# Fitting a minibinder to a greasy patch on endonuclease III

A phenylalanine beside a proline, on a loop between helical segments, gives this patch of endonuclease III its character. The target is the actinomycete form of the enzyme, which belongs to a family of DNA repair proteins. The binder is an 84-residue minibinder. Both the structures and the verdicts on binding here are computed, drawn from how a structure prediction model scored each interface; none has been measured.

Target sequence: MEPSHTRNQAILRAAQIYERLGQAFPDARCELDYSSPWQLLVATVLSAQTTDKRVNAVTPELFARWPQPVDLASADTARVRAVINSLGFGTRRAANIIEMAHQVDDRYGGEVPANEGELVGLAGVGRKTAHVVMAEAFGAPVLAVDTHVMRTARRLGLTSHADPLGVERDLTAIFPARELPLLSHRLIFLGRRVCAARRPNCAQCALAPLCPSASPAPTAGNARGQGAGAPSV

Starting design: QEEELDRDFLWAIFGLVNGPDLPYIPVYRGGVVYSFSSNGDDDYSVSVYSSSSSSSSSSELSEEEREKYRKKFRELLKKYKASQ

Here is the predicted structure of the unmutated complex.
Amino acid sequence: MEPSHTRNQAILRAAQIYERLGQAFPDARCELDYSSPWQLLVATVLSAQTTDKRVNAVTPELFARWPQPVDLASADTARVRAVINSLGFGTRRAANIIEMAHQVDDRYGGEVPANEGELVGLAGVGRKTAHVVMAEAFGAPVLAVDTHVMRTARRLGLTSHADPLGVERDLTAIFPARELPLLSHRLIFLGRRVCAARRPNCAQCALAPLCPSASPAPTAGNARGQGAGAPSV
Amino acid sequence: QEEELDRDFLWAIFGLVNGPDLPYIPVYRGGVVYSFSSNGDDDYSVSVYSSSSSSSSSSELSEEEREKYRKKFRELLKKYKASQ
């Protein structure tokens, strides 16, 4: 097997997938509401183990009461918890964002840092959160890997890894760096709307013709010229 | 050997063949920017520039180096079309 031929075919296949993702999800974007890098950082930390919709329901009041890092750093924990309690884990979430606010104010003068090393040093901030902020707020050419990205990339055959770092390395190797943030959004939209963990909706998936995991197989998919709605026998 | 051209050239080839808009390939290696365009059916241009925003024009590629990249790009494009 010639490695360059296999690699070239993987890259060209990735380009076909990316084109179809763009056609299917032209509106793919960060779905968290924010008006500054600080608001994005807080919203992203709050989004762990919950939905962007739920976070967006609490952040207007949170940011109205505590607009800046210095305000949230000085806030009464019980009052912050009350505003965000609907997200679950309210005590832990409130403690995290208050400590994060202290750190941003003390270490960086109230300005969110733009690099991974400084971001991951903040309370509640892991690699995925850091990459979301770097890409969305600062235009960094990095990939944010969440469970949707891992599941969809693996099902599409873009990676064989099951861990976030392995997925990130494989995708970074085959996609142009400047496209990585939008790739994250497109794969997340695919995973949220179509390619569910338990019952992926392959019948409605624009990528089914290219997808080795599709059910039914890609060549027998929902071809328009066949008897629509009838299973193949 | 094929290993000298990279991911960004393959992505540019795909875009030129399959898309109506020409892809922009940003900084590639060592501050070099590649620009690809279609001049018409099966006629493609490759421009290779230094990506410096400063006045450092001494990093411009020679015409021999530019022609090397043009030839390699056309060779890969021909292989891609043959594999369709």
């Amino acid at each position: 097997m010639e490695p360059s031929h296999t690699r070239n075919q993987a890259i060209l296949r990735a380009a076909q997938i990316y084109e179809r993702l763009g056609q299917a999800f032209p509106d793919a974007r960060c779905e968290l509401d924010y008006s500054s890098p600080w608001q994005l950082l807080v919203a992203t930390v709050l989004s762990a183990q919950t939905t962007d919709k739920r976070v967006n329901a609490v952040t207007p009041e949170l940011f109205a009461r505590w607009p800046q890092p210095v305000d949230l750093a000085s806030a009464d924990t019980a009052r912050v918890r009350a505003v965000i309690n609907s997200l679950g884990f309210g005590t832990r979430r409130a403690a995290n964002i208050i400590e994060m606010a202290h750190q941003v104010d003390d270490r960086y003068g109230g300005e969110v840092p733009a690099n991974e090393g400084e971001l991951v040093g903040l309370a509640g901030v892991g690699r995925k959160t850091a990459h979301v902020v770097m890409a969305e707020a600062f235009g960094a050419p990095v990939l944010a890997v969440d469970t949707h990205v891992m599941r969809t990339a693996r099902r599409l055959g873009l990676t064989s890894h099951a861990d976030p770092l392995g997925v990130e390395r494989d995708l970074t190797a085959i996609f142009p760096a400047r496209e990585l943030p939008l790739l994250s959004h497109r794969l997340i939209f695919l995973g949220r709307r179509v390619c569910a963990a338990r019952r992926p909706n392959c019948a409605q998936c624009a990528l089914a013709p290219l997808c080795p995991s599709a059910s039914p197989a890609p060549t027998a998919g929902n071809a328009r010229g066949q008897g629509a709605g009838a299973p193949s026998v | 050997q094929e290993e000298e051209l990279d991911r960004d050239f393959l992505w540019a080839i795909f875009g030129l063949v399959n898309g109506p808009d020409l892809p922009y390939i940003p900084v590639y290696r060592g501050g070099v920017v590649y620009s690809f365009s279609s001049n018409g059916d099966d006629d493609y241009s490759v421009s290779v520039y230094s990506s410096s925003s400063s006045s450092s024009s001494s990093s411009e590629l020679s015409e021999e180096e530019r022609e090397k990249y043009r030839k390699k790009f056309r060779e890969l494009l021909k292989k891609y079309k043959a594999s369709q």

The aromatic residue is target Phe175, with Pro176 next to it. Nearby, a target helix presents Ile11, Leu12, Ala14, Ala15 and Tyr18. Charge sits around this hydrophobic surface: Arg7 and Glu19 on that helix, Arg178 and Glu179 just past the loop. A binder therefore has to cover greasy surface while satisfying charges of both signs.

The starting design has two helices, with strands and a serine-rich stretch between them. The model does not place it on the target with confidence, so its contacts cannot be listed.

## Glu2Ala + Asp8Ser + Phe14His

All three edits fall in the binder's first helix. They remove two acids and exchange a phenylalanine for a smaller, more polar ring. What the old residues touch is unknown, since the starting pose is uncertain.

The variant is predicted to bind more weakly, and the starting design remains the current lead. The new pose is no more certain, so the contacts explain nothing, and the three edits cannot be separated.

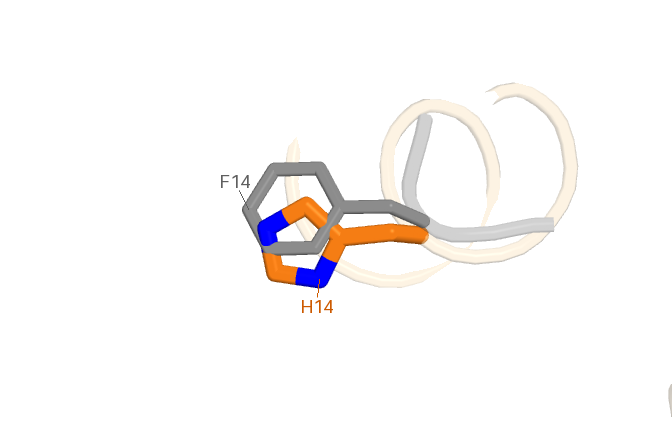
Close-up of Phe14His, old side chain in gray and new one in orange, with the old binder laid onto the new pose; no target residue (these would be blue) is close enough to be drawn. The close-ups each come from a single predicted structure, whose polar contacts are dashed; only those that persist from model to model count as bonds in the text.

## Arg7Asn

Binder Arg7, also in the first helix, carries a long, positively charged side chain. Asparagine is shorter and neutral. Again, no reliable contacts are available for the old residue.

This edit is predicted to diminish binding, and it is not kept. Losing reach and charge may both matter, but without a dependable pose that is only a guess.

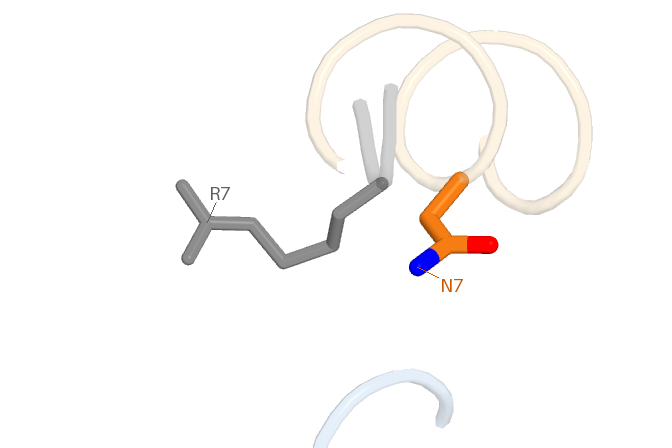
Close-up of Arg7Asn, with the old binder laid onto the new pose; no target residue is close enough to be drawn.

## Phe14Asp

Here the phenylalanine at binder position 14 gives way to a small acid, with no other edit alongside it. Its partners in the starting design are still undefined.

The model expects the change to destabilize the complex, so the lead stands. No trustworthy contacts appear. A plausible reading is that a charged side chain cannot replace the hydrophobic surface of the ring.

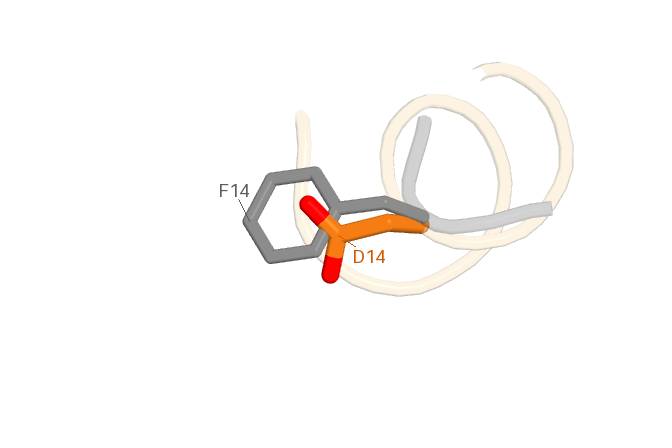
Close-up of Phe14Asp, with the old binder laid onto the new pose; no target residue is close enough to be drawn.

## Gly15Phe

Gly15 lies near the end of the first helix and has no side chain to offer a partner. The edit puts a large aromatic ring there.

The variant is predicted to bind more tightly and becomes the current lead. The model now gives a pose with readable contacts, in which Phe15 rests against target Glu179. The added ring probably supplies surface that glycine lacks.

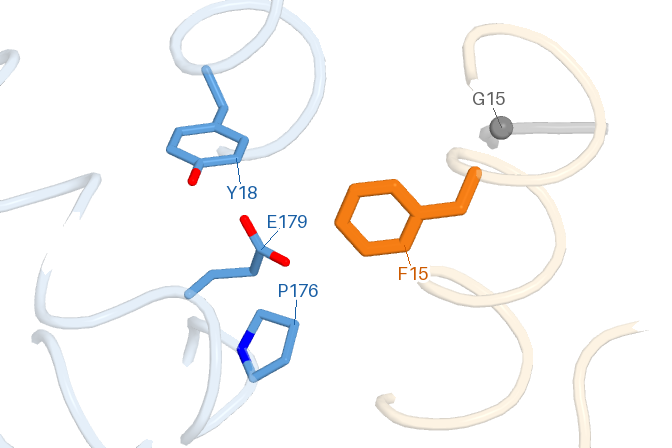
Close-up of Gly15Phe, with target residues Tyr18, Pro176 and Glu179 drawn.

## Asp6Val + Arg7His + Phe15Ile

In the lead, binder Asp6 hydrogen-bonds to target Asn8. Binder Arg7 lies against Ile11 and Ile174 and hydrogen-bonds to the backbone of Thr172 and Ala173, despite having the target's own Arg7 close by. Phe15 covers part of Glu179. This variant changes all three.

Together the edits are predicted to be severely damaging, and none is carried forward. The confident pose is gone. The variant gives up an acid, a full positive charge and an aromatic ring at once, so the blame cannot be divided.

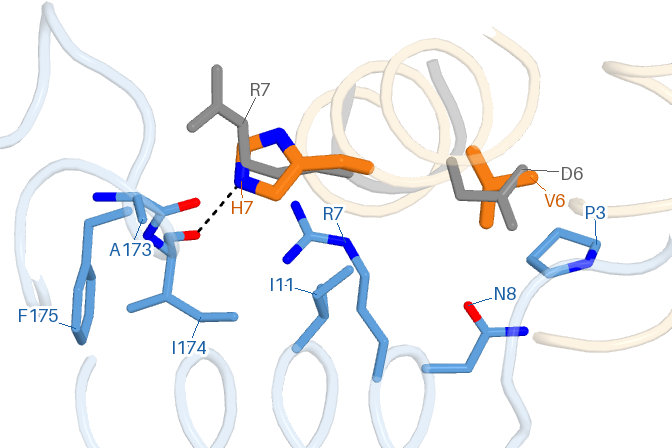
Close-up of Arg7His and Asp6Val, with target residues Pro3, Arg7, Asn8, Ile11, Ala173, Ile174 and Phe175 drawn.

## Glu3Met + Arg7Gln + Phe15Pro

Binder Glu3 sits against target Arg7, an acid beside a base. The variant replaces it with methionine, makes Arg7 a neutral glutamine, and puts proline where Phe15 meets Glu179.

A large loss of binding is predicted, and the lead is unchanged. Once more the contacts dissolve. Proline is a poor fit for most helices, which may contribute, but the other two edits could be just as responsible.

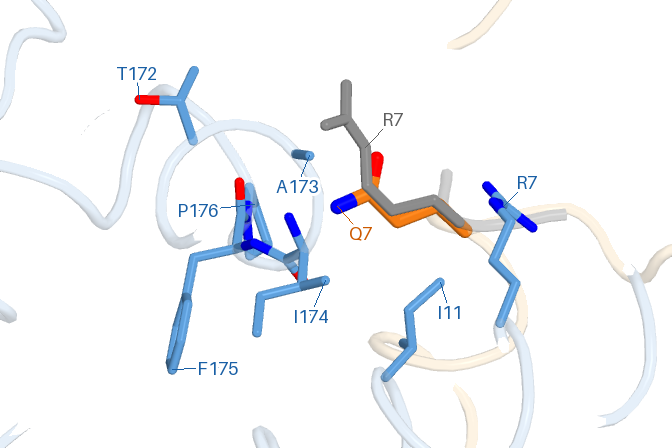
Close-up of Arg7Gln, with target residues Arg7, Ile11, Thr172, Ala173, Ile174, Phe175 and Pro176 drawn.

## Leu76Ile

Leu76 is in the binder's second helix and makes only marginal contact with target Asn8. Isoleucine has the same size and greasiness in a different shape.

The edit is predicted to be tolerated, with binding about level, and the lead is kept as it was. Ile76 has no lasting contact, and the pose shifts: Glu4 takes over from Glu3 at target Arg7, forming a salt bridge, while Asp6 lets go of Asn8. One acid standing in for another may be why little changes overall.

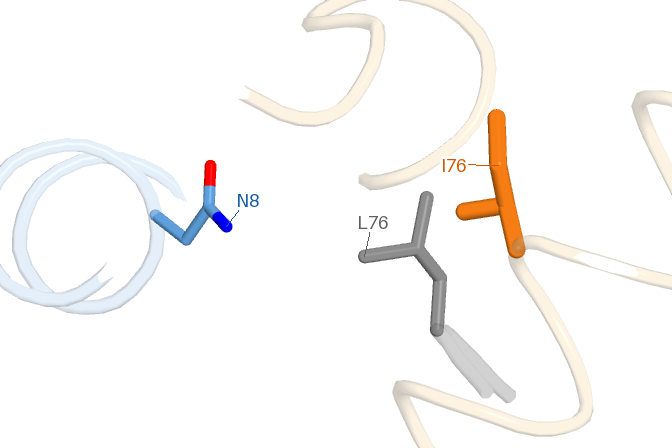
Close-up of Leu76Ile, with target residue Asn8 drawn.

## Glu3Asp + Arg7Val + Phe15Leu

This variant shortens the acid near target Arg7, swaps binder Arg7 for a small greasy residue, and turns the ring at position 15 into an aliphatic side chain. The old contacts are those described above for Glu3, Arg7 and Phe15.

It is predicted to bind more weakly than the current lead, which stays in place. No confident contacts survive. Glu3Asp at least preserves charge, so the other two edits are the likelier culprits, though this variant cannot prove it.

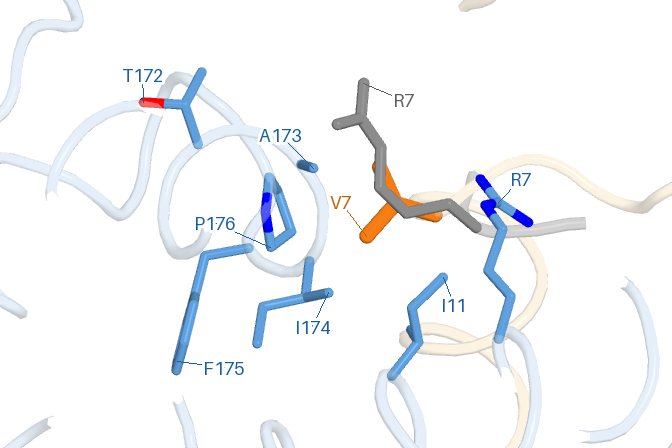
Close-up of Arg7Val, with target residues Arg7, Ile11, Thr172, Ala173, Ile174, Phe175 and Pro176 drawn.

## Ser83Asn

Near the end of the second helix, binder Ser83 nestles against target Leu12, and its backbone hydrogen-bonds to Gln16. Asparagine adds a longer polar side chain.

Predicted binding is essentially unchanged, and the edit is not adopted. Asn83 keeps both contacts and adds a side-chain hydrogen bond to Gln16. That extra bond seems to bring no net gain, and the contacts do not show why.

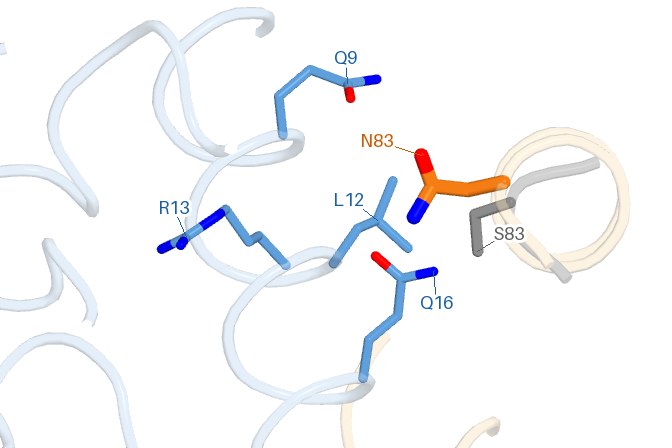
Close-up of Ser83Asn, with target residues Gln9, Leu12, Arg13 and Gln16 drawn.

## Phe14Lys

With a pose in hand, the role of Phe14 is visible: its ring lies over target Ala15, Tyr18 and Glu19. Lysine could in principle pair with the glutamate, but it has no ring.

The variant is predicted to destabilize the complex, and Phe14 stays. The confident pose is lost. Attraction to Glu19 apparently does not make up for the missing aromatic surface, which agrees with the result for aspartate here.

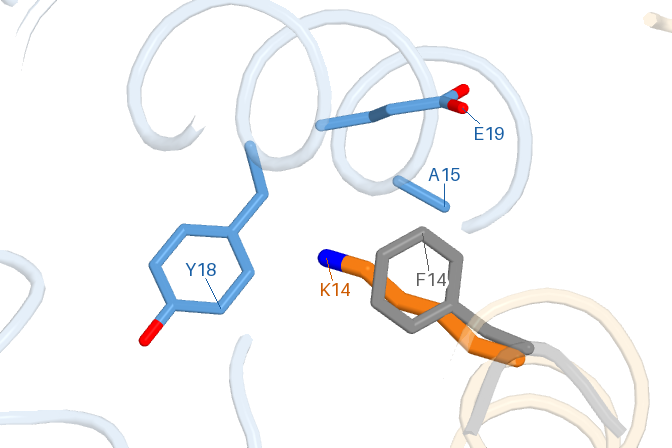
Close-up of Phe14Lys, with the variant laid onto the earlier design's pose and target residues Ala15, Tyr18 and Glu19 drawn.

## Trp11Phe

Binder Trp11 is at the heart of the patch, against Ile11, Ala14, Ala15, Tyr18, Phe175 and Pro176, with a side-chain hydrogen bond to the backbone of Ile174. Phenylalanine is a smaller aromatic that cannot make that bond.

The edit is predicted to boost binding, and it is carried forward. Phe11 keeps all six packing partners. Around it, binder Arg7 now reaches Phe175 and Pro176, and the backbone of Glu3 hydrogen-bonds to target Arg7, while Asp6 loses Asn8. The smaller ring may simply fit better, though the contacts do not settle the matter.

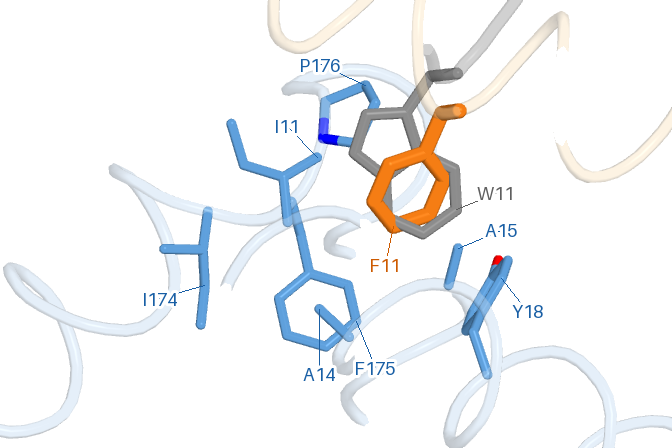
Close-up of Trp11Phe, with target residues Ile11, Ala14, Ala15, Tyr18, Ile174, Phe175 and Pro176 drawn.

## Arg7Val

Valine returns at binder position 7, this time alone. In the current lead Arg7 covers Ile11, Ile174, Phe175 and Pro176 and hydrogen-bonds to the backbone of Thr172.

The variant is predicted to bind more weakly, so arginine is retained. Val7 still meets Ile11, Phe175 and Pro176, but it loses Ile174 and the hydrogen bond. Greasy contact alone seems insufficient here; the polar reach of arginine appears to outweigh its closeness to the target's Arg7.

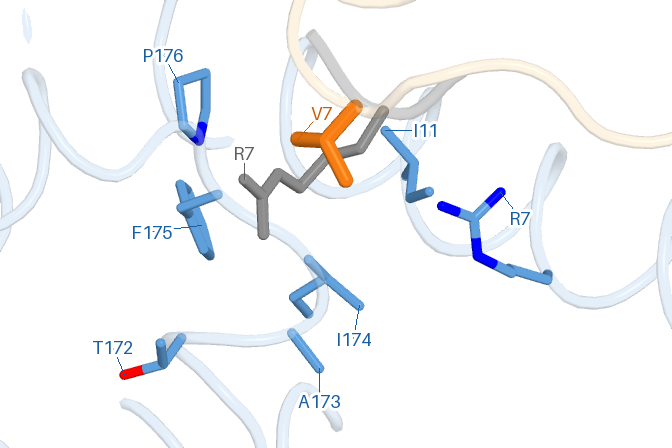
Close-up of Arg7Val, with target residues Arg7, Ile11, Thr172, Ala173, Ile174, Phe175 and Pro176 drawn.

## Gly19Asn

Gly19 is in the loop after the binder's first helix, at the fringe of contact with target Glu19. The edit gives this position a polar side chain.

It is predicted to stabilize the complex, and the variant becomes the current lead. Asn19 hydrogen-bonds to target Glu19, a partner glycine has no side chain to engage. That new bond is the likely source of the gain.

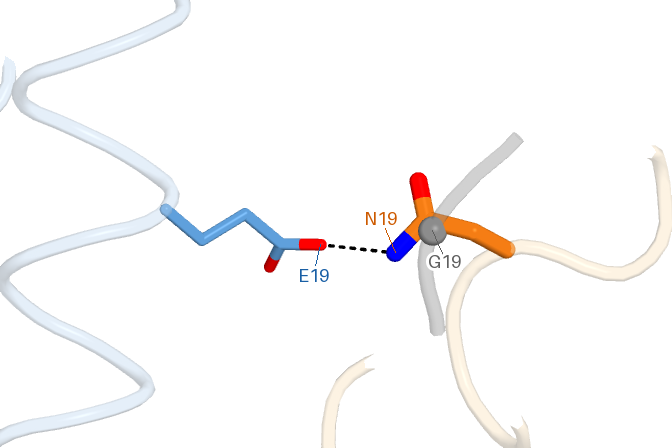
Close-up of Gly19Asn, with target residue Glu19 drawn.

## Pro26Lys + Ser50Ile

Both positions are in binder strands, the first and the third, and neither old residue has a steady contact with the target.

The pair is predicted to be advantageous, and both edits are carried forward. Neither new side chain touches the target either. Elsewhere, binder Arg7 regains its hydrogen bond to the backbone of Ala173 and gives up Pro176. Whether that accounts for the gain is unclear, and the two edits cannot be told apart.

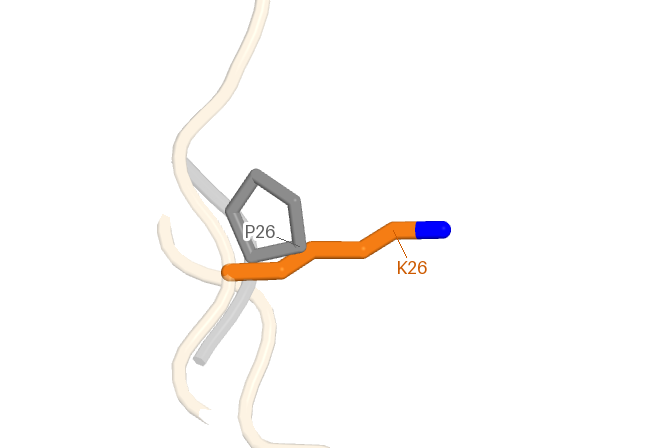
Close-up of Pro26Lys; no target residue is close enough to be drawn.

## Glu4Asp

Binder Glu4 hovers at the edge of target Arg7. Aspartate keeps the negative charge on a shorter side chain.

The predicted effect is close to nil, and the lead keeps its glutamate. Asp4 has the same marginal contact with Arg7, in line with a conservative swap at a peripheral spot.

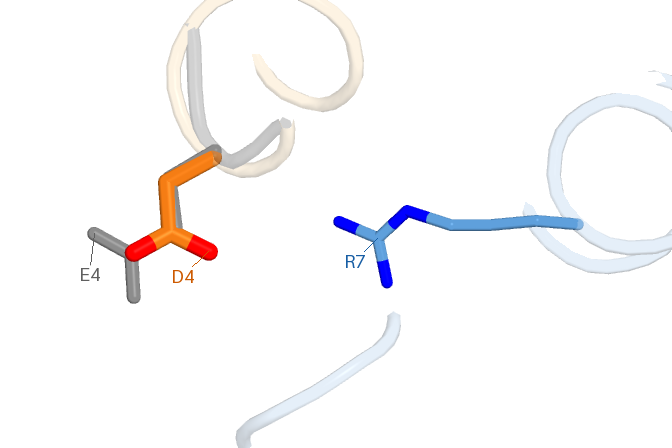
Close-up of Glu4Asp, with target residue Arg7 drawn.

## Phe15Leu + Tyr28Phe

Phe15 now lies against target Ala15, Tyr18 and Glu19, while Tyr28, in the first strand, covers Arg178. One edit removes a ring; the other removes only a hydroxyl.

The variant is predicted to bind far more weakly, and neither edit is kept. Leu15 merely grazes Ala15 and Glu19 and loses Tyr18, whereas Phe28 still covers Arg178. The contacts point toward the lost ring at position 15, but with both edits present this remains an inference.

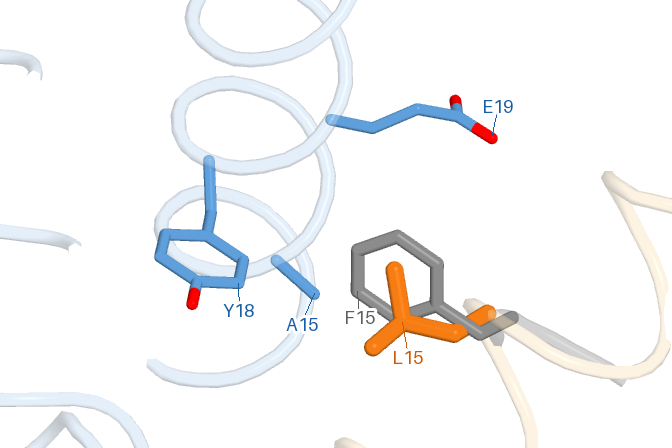
Close-up of Phe15Leu, with target residues Ala15, Tyr18 and Glu19 drawn.

## Asp8Tyr

Binder Asp8, in the first helix, rests against target Pro176. Tyrosine is much larger, aromatic and uncharged. Aromatic rings often pair well with proline.

Here, though, the edit is predicted to be highly damaging, and aspartate stays. The model no longer finds a confident pose. The added bulk may not fit at this position, or the charge may be needed; the result does not distinguish them.

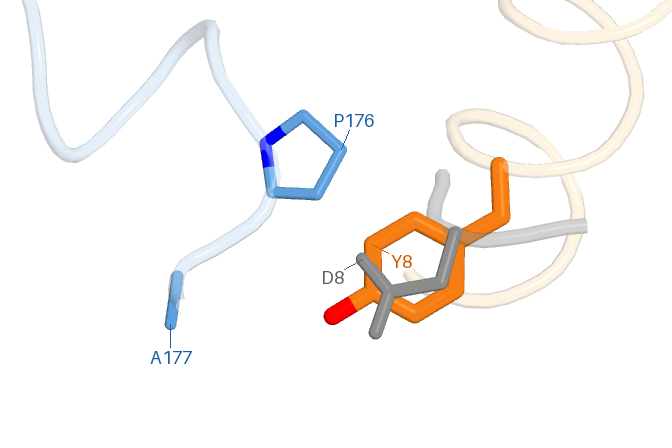
Close-up of Asp8Tyr, with target residues Pro176 and Ala177 drawn.

## Phe14Tyr + Ser35Glu + Lys78Arg

In the current lead Phe14 covers Leu12, Ala15, Gln16 and Glu19 of the target. Tyrosine keeps the ring and adds a hydroxyl. Ser35, in the second strand, and Lys78, in the second helix, have no steady contact with the target.

The variant is predicted to bind more tightly, and all three edits are carried forward. Tyr14 holds every packing contact and gains a hydrogen bond to Glu19, a plausible reason for the improvement. Glu35 and Arg78 still touch nothing on the target, but their share cannot be excluded.

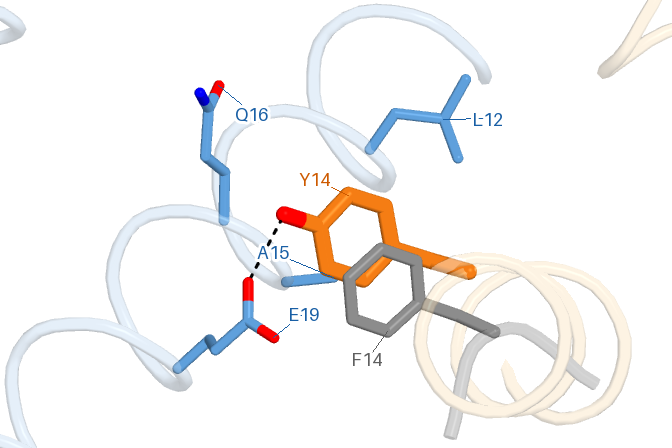
Close-up of Phe14Tyr, with target residues Leu12, Ala15, Gln16 and Glu19 drawn.

## The overall best design

This last variant is the best of the run. It is predicted to bind far more tightly than the starting design, and its modelled interface is confident where the original's was not.

Final design: QEEELDRDFLFAIYFLVNNPDLPYIKVYRGGVVYEFSSNGDDDYSVSVYISSSSSSSSSELSEEEREKYRKKFRELLRKYKASQ

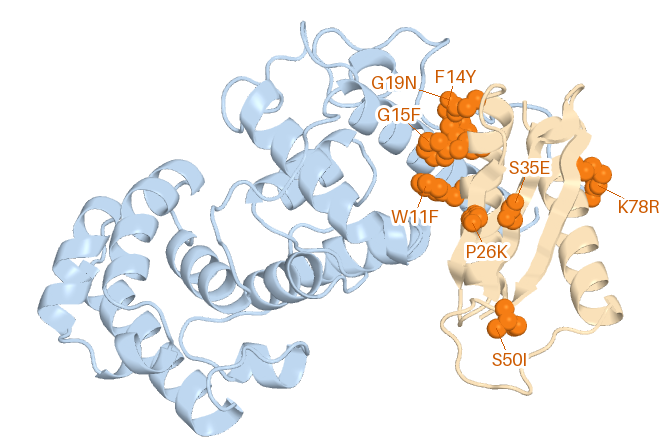
The whole final complex, target in pale blue and binder in pale orange, with the side chains that differ from the start shown as orange spheres.

## What this target wants from a binder

The predictions favor a first helix that lays aromatic rings on the target's greasy helix and the Phe175–Pro176 loop. Position 11 does best with phenylalanine, which outscores tryptophan. Position 14 needs a ring: aspartate and lysine each fail alone in the model, histidine fares badly in company, and tyrosine, which can also bond to Glu19, appears in the best design, though it arrived with two other edits. Position 15 gains from phenylalanine over glycine. Isoleucine, leucine and proline all appear in weaker variants, but never alone.

Polar groups matter at the rim. Binder Arg7 combines greasy contact with hydrogen bonds to the backbone of Thr172 and Ala173, and asparagine and valine are each predicted to be worse on their own. Asn19 suits Glu19. Asp8 is best left alone, since tyrosine there is predicted to be very costly. Acids near target Arg7 make sense by charge, though the exact choice at position 4 seems to matter little.

Leu10 against Asn8, Ile11 and Leu12, Tyr80 against Leu12, and Tyr28 against Arg178 complete the final interface. Leu10 and Tyr80 were never varied, and Tyr28 was never varied alone, so their importance is untested. The edits at positions 26, 35, 50 and 78 come with gains but touch nothing on the target, and offer no clear rule.

The main things to avoid, on these predictions, are charged side chains in place of the ring at 14, loss of the arginine at 7, and bulk at 8.